Reading a minibinder interface

The target is a bacterial bifunctional deaminase-reductase C-terminal domain-containing protein from Actinomycetota: MSTCASLVVGADGSTSKAGSSSGVGSSADRSVFLARRAEFDVIIIGGNTARNEPYARTPVPLVVLSRSDLNPVVENPKSHLWNTTPAQAIARARQEFGPRILIEGGGALLTELLADRLIDEFFLTVTPERGGENIFDWRQVLNHFSHFSESQIDQTLFFHAQN

The starting design is an 89-residue minibinder: MKEAAGELVPVISLEEFIFNFKPNRSELIRAYILYIAALEKKAKKNPKLQEIFDKFYDIFEKYMEDGMPDDEFKKLMIKLIEEYEEIEK

Predicted starting complex, target first:
Amino acid sequence: MSTCASLVVGADGSTSKAGSSSGVGSSADRSVFLARRAEFDVIIIGGNTARNEPYARTPVPLVVLSRSDLNPVVENPKSHLWNTTPAQAIARARQEFGPRILIEGGGALLTELLADRLIDEFFLTVTPERGGENIFDWRQVLNHFSHFSESQIDQTLFFHAQN
Amino acid sequence: MKEAAGELVPVISLEEFIFNFKPNRSELIRAYILYIAALEKKAKKNPKLQEIFDKFYDIFEKYMEDGMPDDEFKKLMIKLIEEYEEIEK
């Protein structure tokens, strides 16, 4: 049973550039990101992430947390729209889909979950990109956990932070 | 680039890696990621390689998201490596 987070940011904390996360990443980090999804029972994201990122297909159930009544990824047959707190969503997802939960963003959701200590492990990717939007203070991740491991492909750093 | 020991297995001999080492799913994914990172750099300078890169990426998405069997992914990878090698001639 674990709740994990996964996020790609540019070196300045940008989580998007030119309107999407593809502007701050590369195919290598996107491939790592995709491979991770298959190891979990459910993905949870915020509404803004669902509207701006490619979630039309996912290998596991997708939960969109939003106060809106409109599911922005209704074309994904595995998607569910929930209007709950993040903590309630995690508990419900464990009951309905299984014990391994992956949170893919956005930054506000992740910041709230970090502050509430509801994330057990964080897979953080830091690319050399800069000058984007929706800044996430990615150093808070490394400071929030007791240790992390690091690996690198080209100029992209891959951290795995946990207690 | 030969001095970059971290590219020893997937870049130089990906086809040989697949046939001789019989990688499990995790090993295959890791080798693919290193290979595609190297190919992406080359594809920026060559439109024919960009097309091959796009095919590699599309096949990987299907492998990860659509439940493609490991053996099917390996076969498609080998076919694309052969197309890549023809372009490099």

The site on the target comprises helical residues Ser27, Ala28, Arg30, Ser31, Val32, Leu34 and Ala35, strand residue Ile153, and loop residues Ser26, Arg57, Thr58, Pro59 and Asp154. The binder faces it with its second and third helices.

All structures here, and every shift in binding, come from computation, with no measurement to confirm them. Each candidate makes replacements in the binder and is compared with the baseline, the best design so far.

1. Q: What follows from Arg25Trp and Tyr32Arg in the second helix? A: Predicted affinity is far lower. Binder Arg25 has no lasting contact in the baseline, and Tyr32 only grazes target Ser31. The candidate cannot be placed reliably on the target, and such slight original contacts do not explain why.

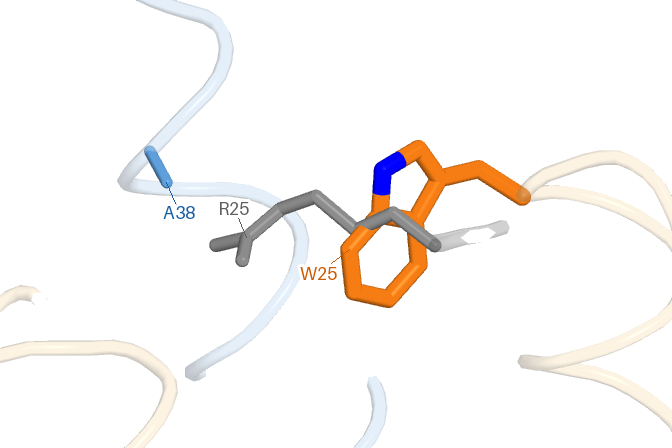
Arg25Trp near target Ala38, overlaid on the baseline pose, with the old side chain gray, the new one orange and target residues blue. Only one of the repeated predictions is pictured each time, with dashes for its possible hydrogen bonds; the text follows the consensus of the predictions, so the two can differ.

2. Q: How does Glu40Lys in the second helix fare with Tyr57Leu, Phe60Ala and Met64Ile in the third? A: The set is expected to hurt greatly. In the baseline, binder Glu40 hydrogen-bonds to target Ser27, including its backbone. Binder Tyr57 rests against target Ser27 and Arg30, Phe60 against Ser31, and Met64 against Leu34 and Ala35. No dependable binding position emerges afterward. Lysine cannot accept hydrogen bonds as glutamate does, and alanine offers little surface, but no single cause is isolated.

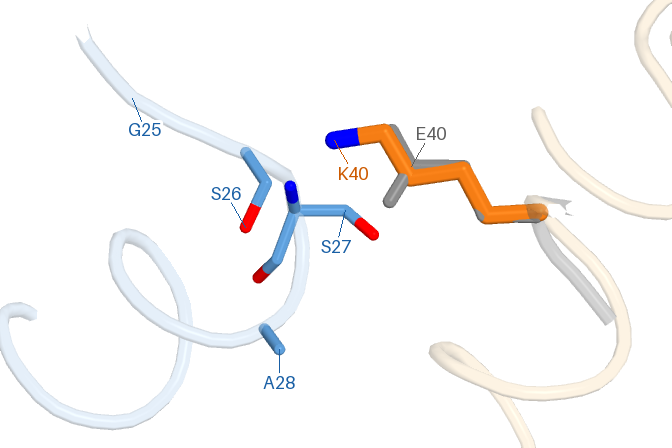
Glu40Lys overlaid on the baseline pose, near target Gly25, Ser26, Ser27 and Ala28.

3. Q: What about Lys41Arg in the second helix with Phe53Lys, Phe60Tyr and Glu65Tyr in the third? A: This candidate scores far below the baseline. The original Lys41 forms a salt bridge with target Asp154, as Glu65 does with target Arg37 and Arg57, while the phenylalanines cover target Ser27 and Ser31. The new contacts are unknown because placement is uncertain. Added positive charge may suit this arginine-bearing surface poorly.

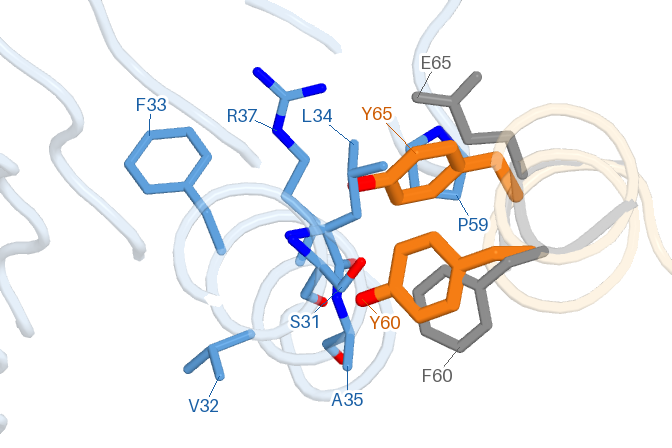
Glu65Tyr and Phe60Tyr overlaid on the baseline pose, near target Ser31, Leu34, Ala35, Arg37 and Pro59.

4. Q: How do Leu34Met, Phe53Val, Tyr57Lys and Met64Gln, spread over both helices, compare? A: They underperform badly in silico. Baseline Leu34 touches target Ile153, and the other positions line the target helix from Ser27 to Ala35. The model finds no trustworthy arrangement for the candidate. Lysine near target Arg30 could be repelled, and glutamine is a polar partner for target Leu34, though neither idea is tested alone.

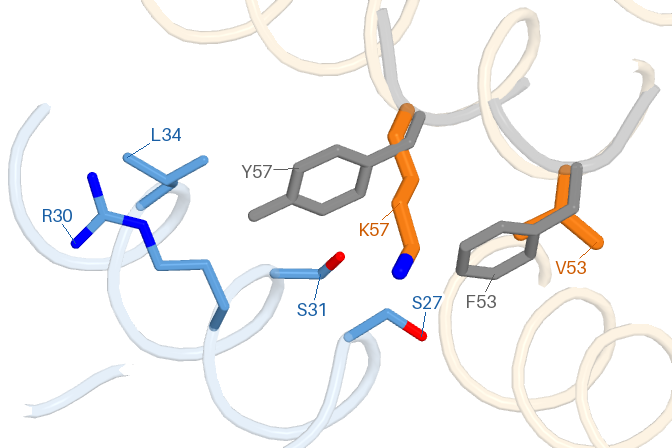
Tyr57Lys and Phe53Val overlaid on the baseline pose, near target Ser27, Arg30, Ser31 and Leu34.

5. Q: What do Ala37Lys and Glu40Ser do in the second helix? A: They are expected to reduce affinity. Binder Ala37 sits just within reach of target Ala28, Ile153 and Asp154, so lysine might crowd that space. Serine may be too short to reproduce the hydrogen bonds from Glu40 to target Ser27. With the candidate's position uncertain, both remain inferences.

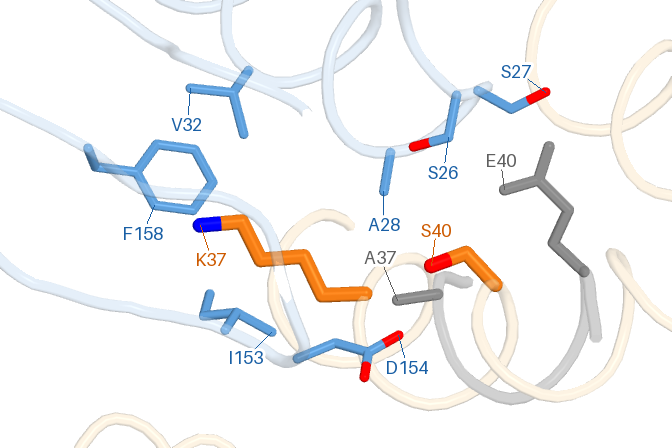
Ala37Lys and Glu40Ser with target Ser27, Ala28, Val32, Ile153 and Asp154.

6. Q: What is the effect of Tyr57Glu in the third helix? A: Predicted affinity is higher, and this becomes the baseline. Tyrosine lies against target Ser27 and Arg30, whereas glutamate hydrogen-bonds to Ser27. Elsewhere, binder Glu61 gains a salt bridge with target Arg30, and binder Tyr32 settles against target Ser31. A smaller, acidic side chain plausibly suits these polar, positively charged surroundings better.

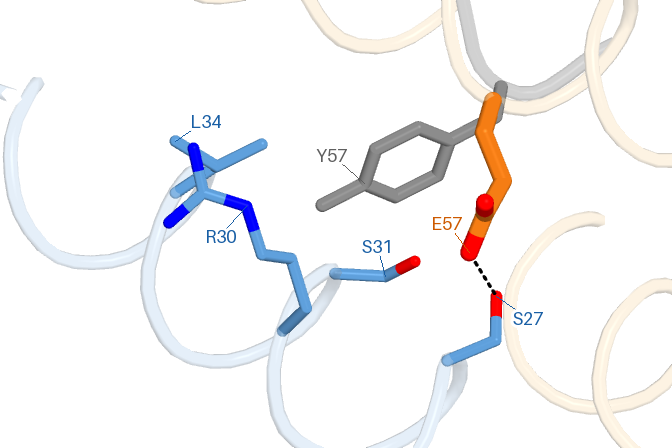
Tyr57Glu with target Ser27, Arg30, Ser31 and Leu34.

7. Q: How do Ala38Arg in the second helix and Phe60Tyr in the third perform? A: The pair outperforms the baseline in silico and is carried forward. Binder position 38 has no persistent contact either way. Tyr60 keeps phenylalanine's contacts with target Ser31 and Leu34 and adds a hydrogen bond to the Ser31 backbone. Binder Glu40 also reaches target Ser26, while Lys41 fits less closely against target Asp154. The new hydroxyl is a plausible contributor, but it is not isolated, and it does not rescue candidate 3.

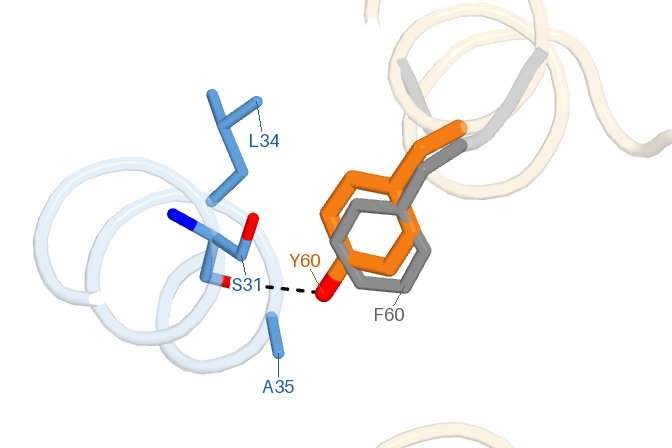
Phe60Tyr with target Ser31, Leu34 and Ala35.

8. Q: What happens with Ile33Thr in the second helix? A: It is expected to hurt, so isoleucine stays. Isoleucine touches target Ala28, Ser31 and Val32. Threonine keeps Ala28 and hydrogen-bonds to Ser31 but leaves Val32. Binder Ile36 and Glu40 gain hydrogen bonds to target Ser27, while Glu57 loses its own and Glu40 leaves target Ser26. In this setting, the polar gains apparently do not repay the lost nonpolar contact.

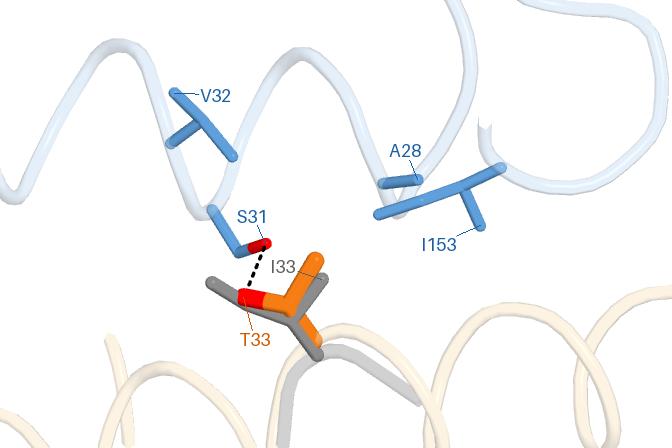
Ile33Thr with target Ala28, Ser31, Val32 and Ile153.

9. Q: What comes of Lys2Thr and Glu7Leu in the binder's opening loop? A: The candidate scores below the baseline. Lys2 lies against target Glu150 and forms a salt bridge with it, whereas threonine makes no lasting contact. Binder position 7 stays free of the target in both designs. Losing the charge pair may matter, although an effect of leucine cannot be excluded.

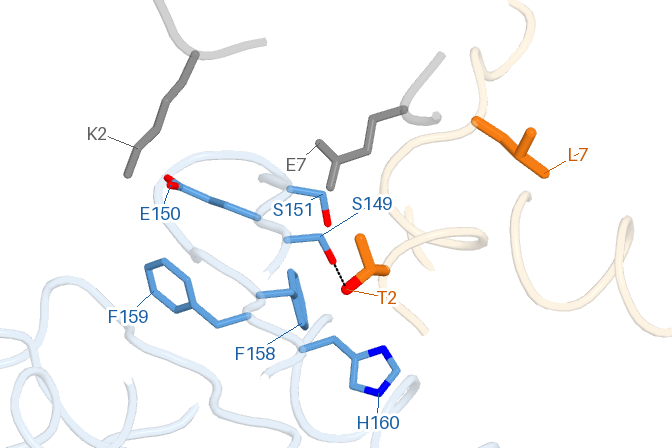
Lys2Thr and Glu7Leu, with the old binder overlaid on the new pose, near target Ser149, Glu150, Ser151 and Phe158.

10. Q: How does Lys41Asn in the second helix compare? A: Predicted affinity is lower. Lysine forms a salt bridge with target Asp154, which the shorter, neutral asparagine hardly reaches. This lone replacement suggests that reach and positive charge are valuable here.

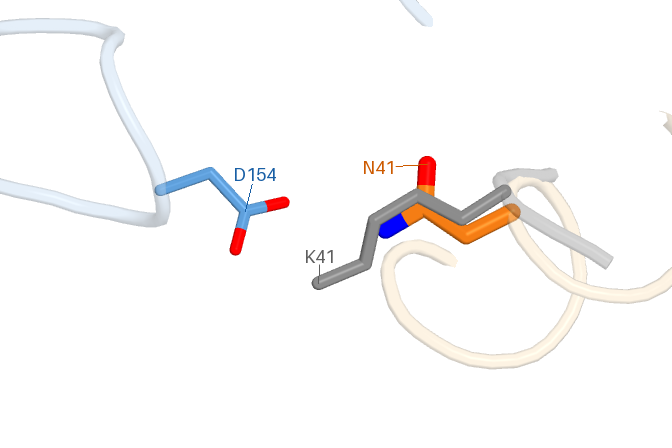
Lys41Asn with target Asp154.

11. Q: What results from Ile33Thr, Leu34Ile and Tyr35Phe in the second helix, with Glu65Leu in the third? A: The combination is expected to enhance affinity and becomes the baseline. Thr33 again gives up target Val32 and hydrogen-bonds to Ser31, but now also touches Ile153. Binder Ile34 rests on target Ile153, which leucine by this stage only brushes. Position 35 has no regular contact before or after. Leu65 exchanges glutamate's salt bridge with target Arg37 for a broader fit along target Arg57, Thr58 and Pro59. Binder Glu57 trades its hydrogen bond to target Ser27 for a salt bridge with Arg30, and Ile36 and Glu40 shift as in candidate 8. Since Ile33Thr alone underperforms in silico, its companions probably offset it or change its fit.

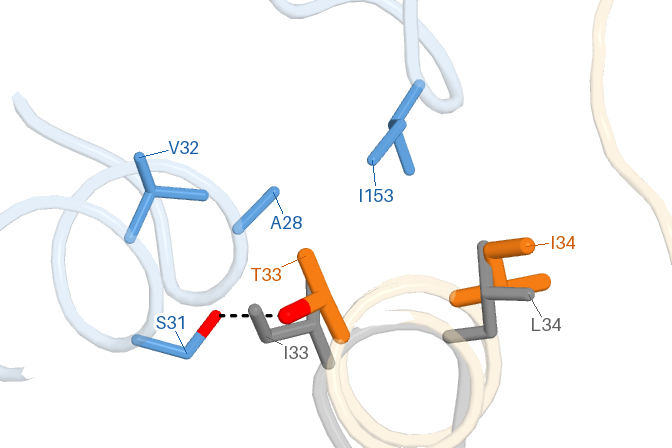
Ile33Thr and Leu34Ile with target Ala28, Ser31, Val32 and Ile153.

12. Q: What does Glu3Met do in the opening loop? A: Predicted affinity is essentially unchanged, and the baseline stands. Neither side chain holds on to the target. Binder Thr33 sits closer against target Ser31, without evident benefit.

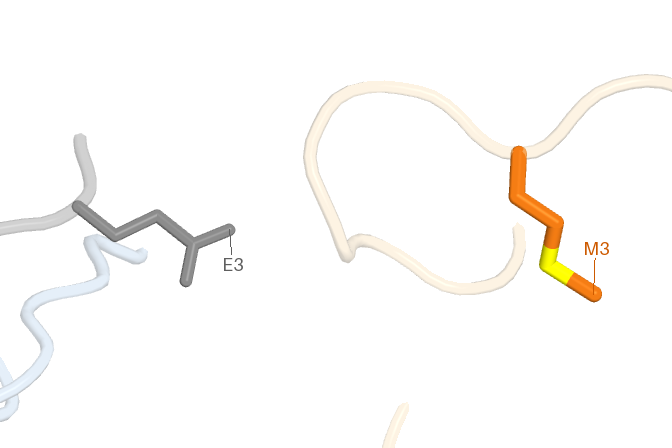
Glu3Met, with the old binder overlaid on the new pose and no target residue close enough to draw.

13. Q: How does Met1Gln fare with the helical replacements Glu40His, Phe53Tyr and Glu57Asp? A: The candidate scores about level with the baseline and is not adopted. Unlike methionine, Gln1 engages the target, through backbone hydrogen bonds to Ser146 and Phe148. His40 still touches and hydrogen-bonds to target Ser27 but loses the bond to its backbone. Tyr53 preserves the contact with target Ser27, and Asp57 the salt bridge with target Arg30. Much of the chemistry survives, though gains and losses could be cancelling.

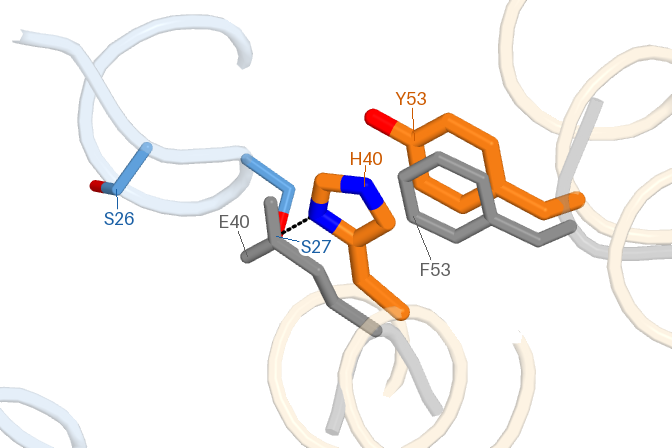
Glu40His and Phe53Tyr with target Ser26 and Ser27.

14. Q: What is the effect of Glu15Ser in the first helix? A: It makes little difference in silico, so the baseline is retained. Both side chains stay clear of the target, which fits the result.

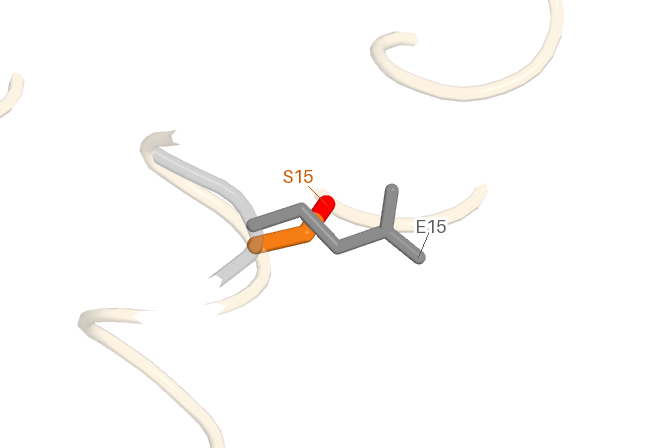
Glu15Ser, with no target residue close enough to draw.

15. Q: How does Tyr60His in the third helix perform? A: It is expected to reduce affinity. Histidine touches and hydrogen-bonds to target Ser31, but lacks tyrosine's bond to that backbone and its contact with target Leu34. Binder Thr33 moves from target Ile153 toward Ser31, Glu57 loses its salt bridge with target Arg30, and Leu65 leaves target Thr58. The smaller ring seems unable to span the same surface.

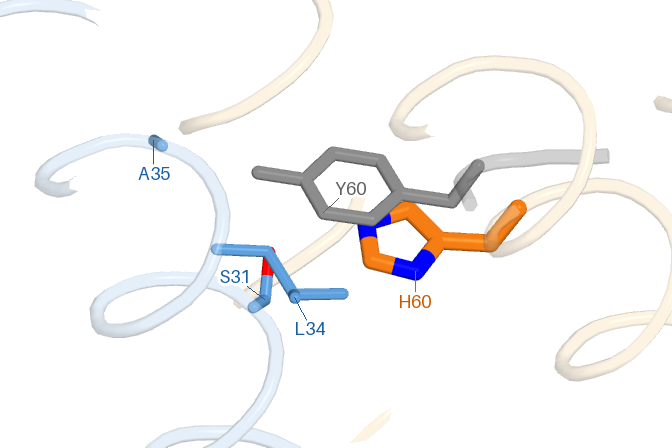
Tyr60His with target Ser31, Leu34 and Ala35.

The best design overall is candidate 11, which scores far above the start in silico and has a confidently modelled interface. It carries Ile33Thr, Leu34Ile, Tyr35Phe, Ala38Arg, Tyr57Glu, Phe60Tyr and Glu65Leu: MKEAAGELVPVISLEEFIFNFKPNRSELIRAYTIFIARLEKKAKKNPKLQEIFDKFEDIYEKYMLDGMPDDEFKKLMIKLIEEYEEIEK

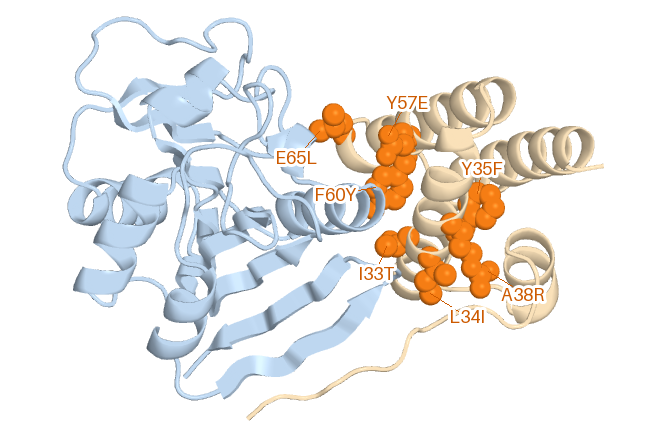
The whole final complex, with the target pale blue, the binder pale orange and side chains that differ from the start as orange spheres.

The predictions favor a binder that meets this target's charges and serines with complementary polar groups. That means acidic residues at binder positions 57 and 61 for target Arg30, lysine at 41 for target Asp154, and a hydrogen-bonding side chain such as glutamate at 40 for target Ser27, beside an aromatic ring at 53. Tyrosine at 60 both covers target Leu34 and reaches the Ser31 backbone.

Nonpolar contacts complete the modelled interface: binder Ile34 on target Ile153, Ile29 and Met64 around target Ala35, and Leu65 along target Arg57 to Pro59. Threonine at 33 is favored only in combination. The predictions argue against asparagine at 41, histidine at 60 and, less certainly, removing Lys2 or putting lysine at binder positions 37, 40, 53 or 57.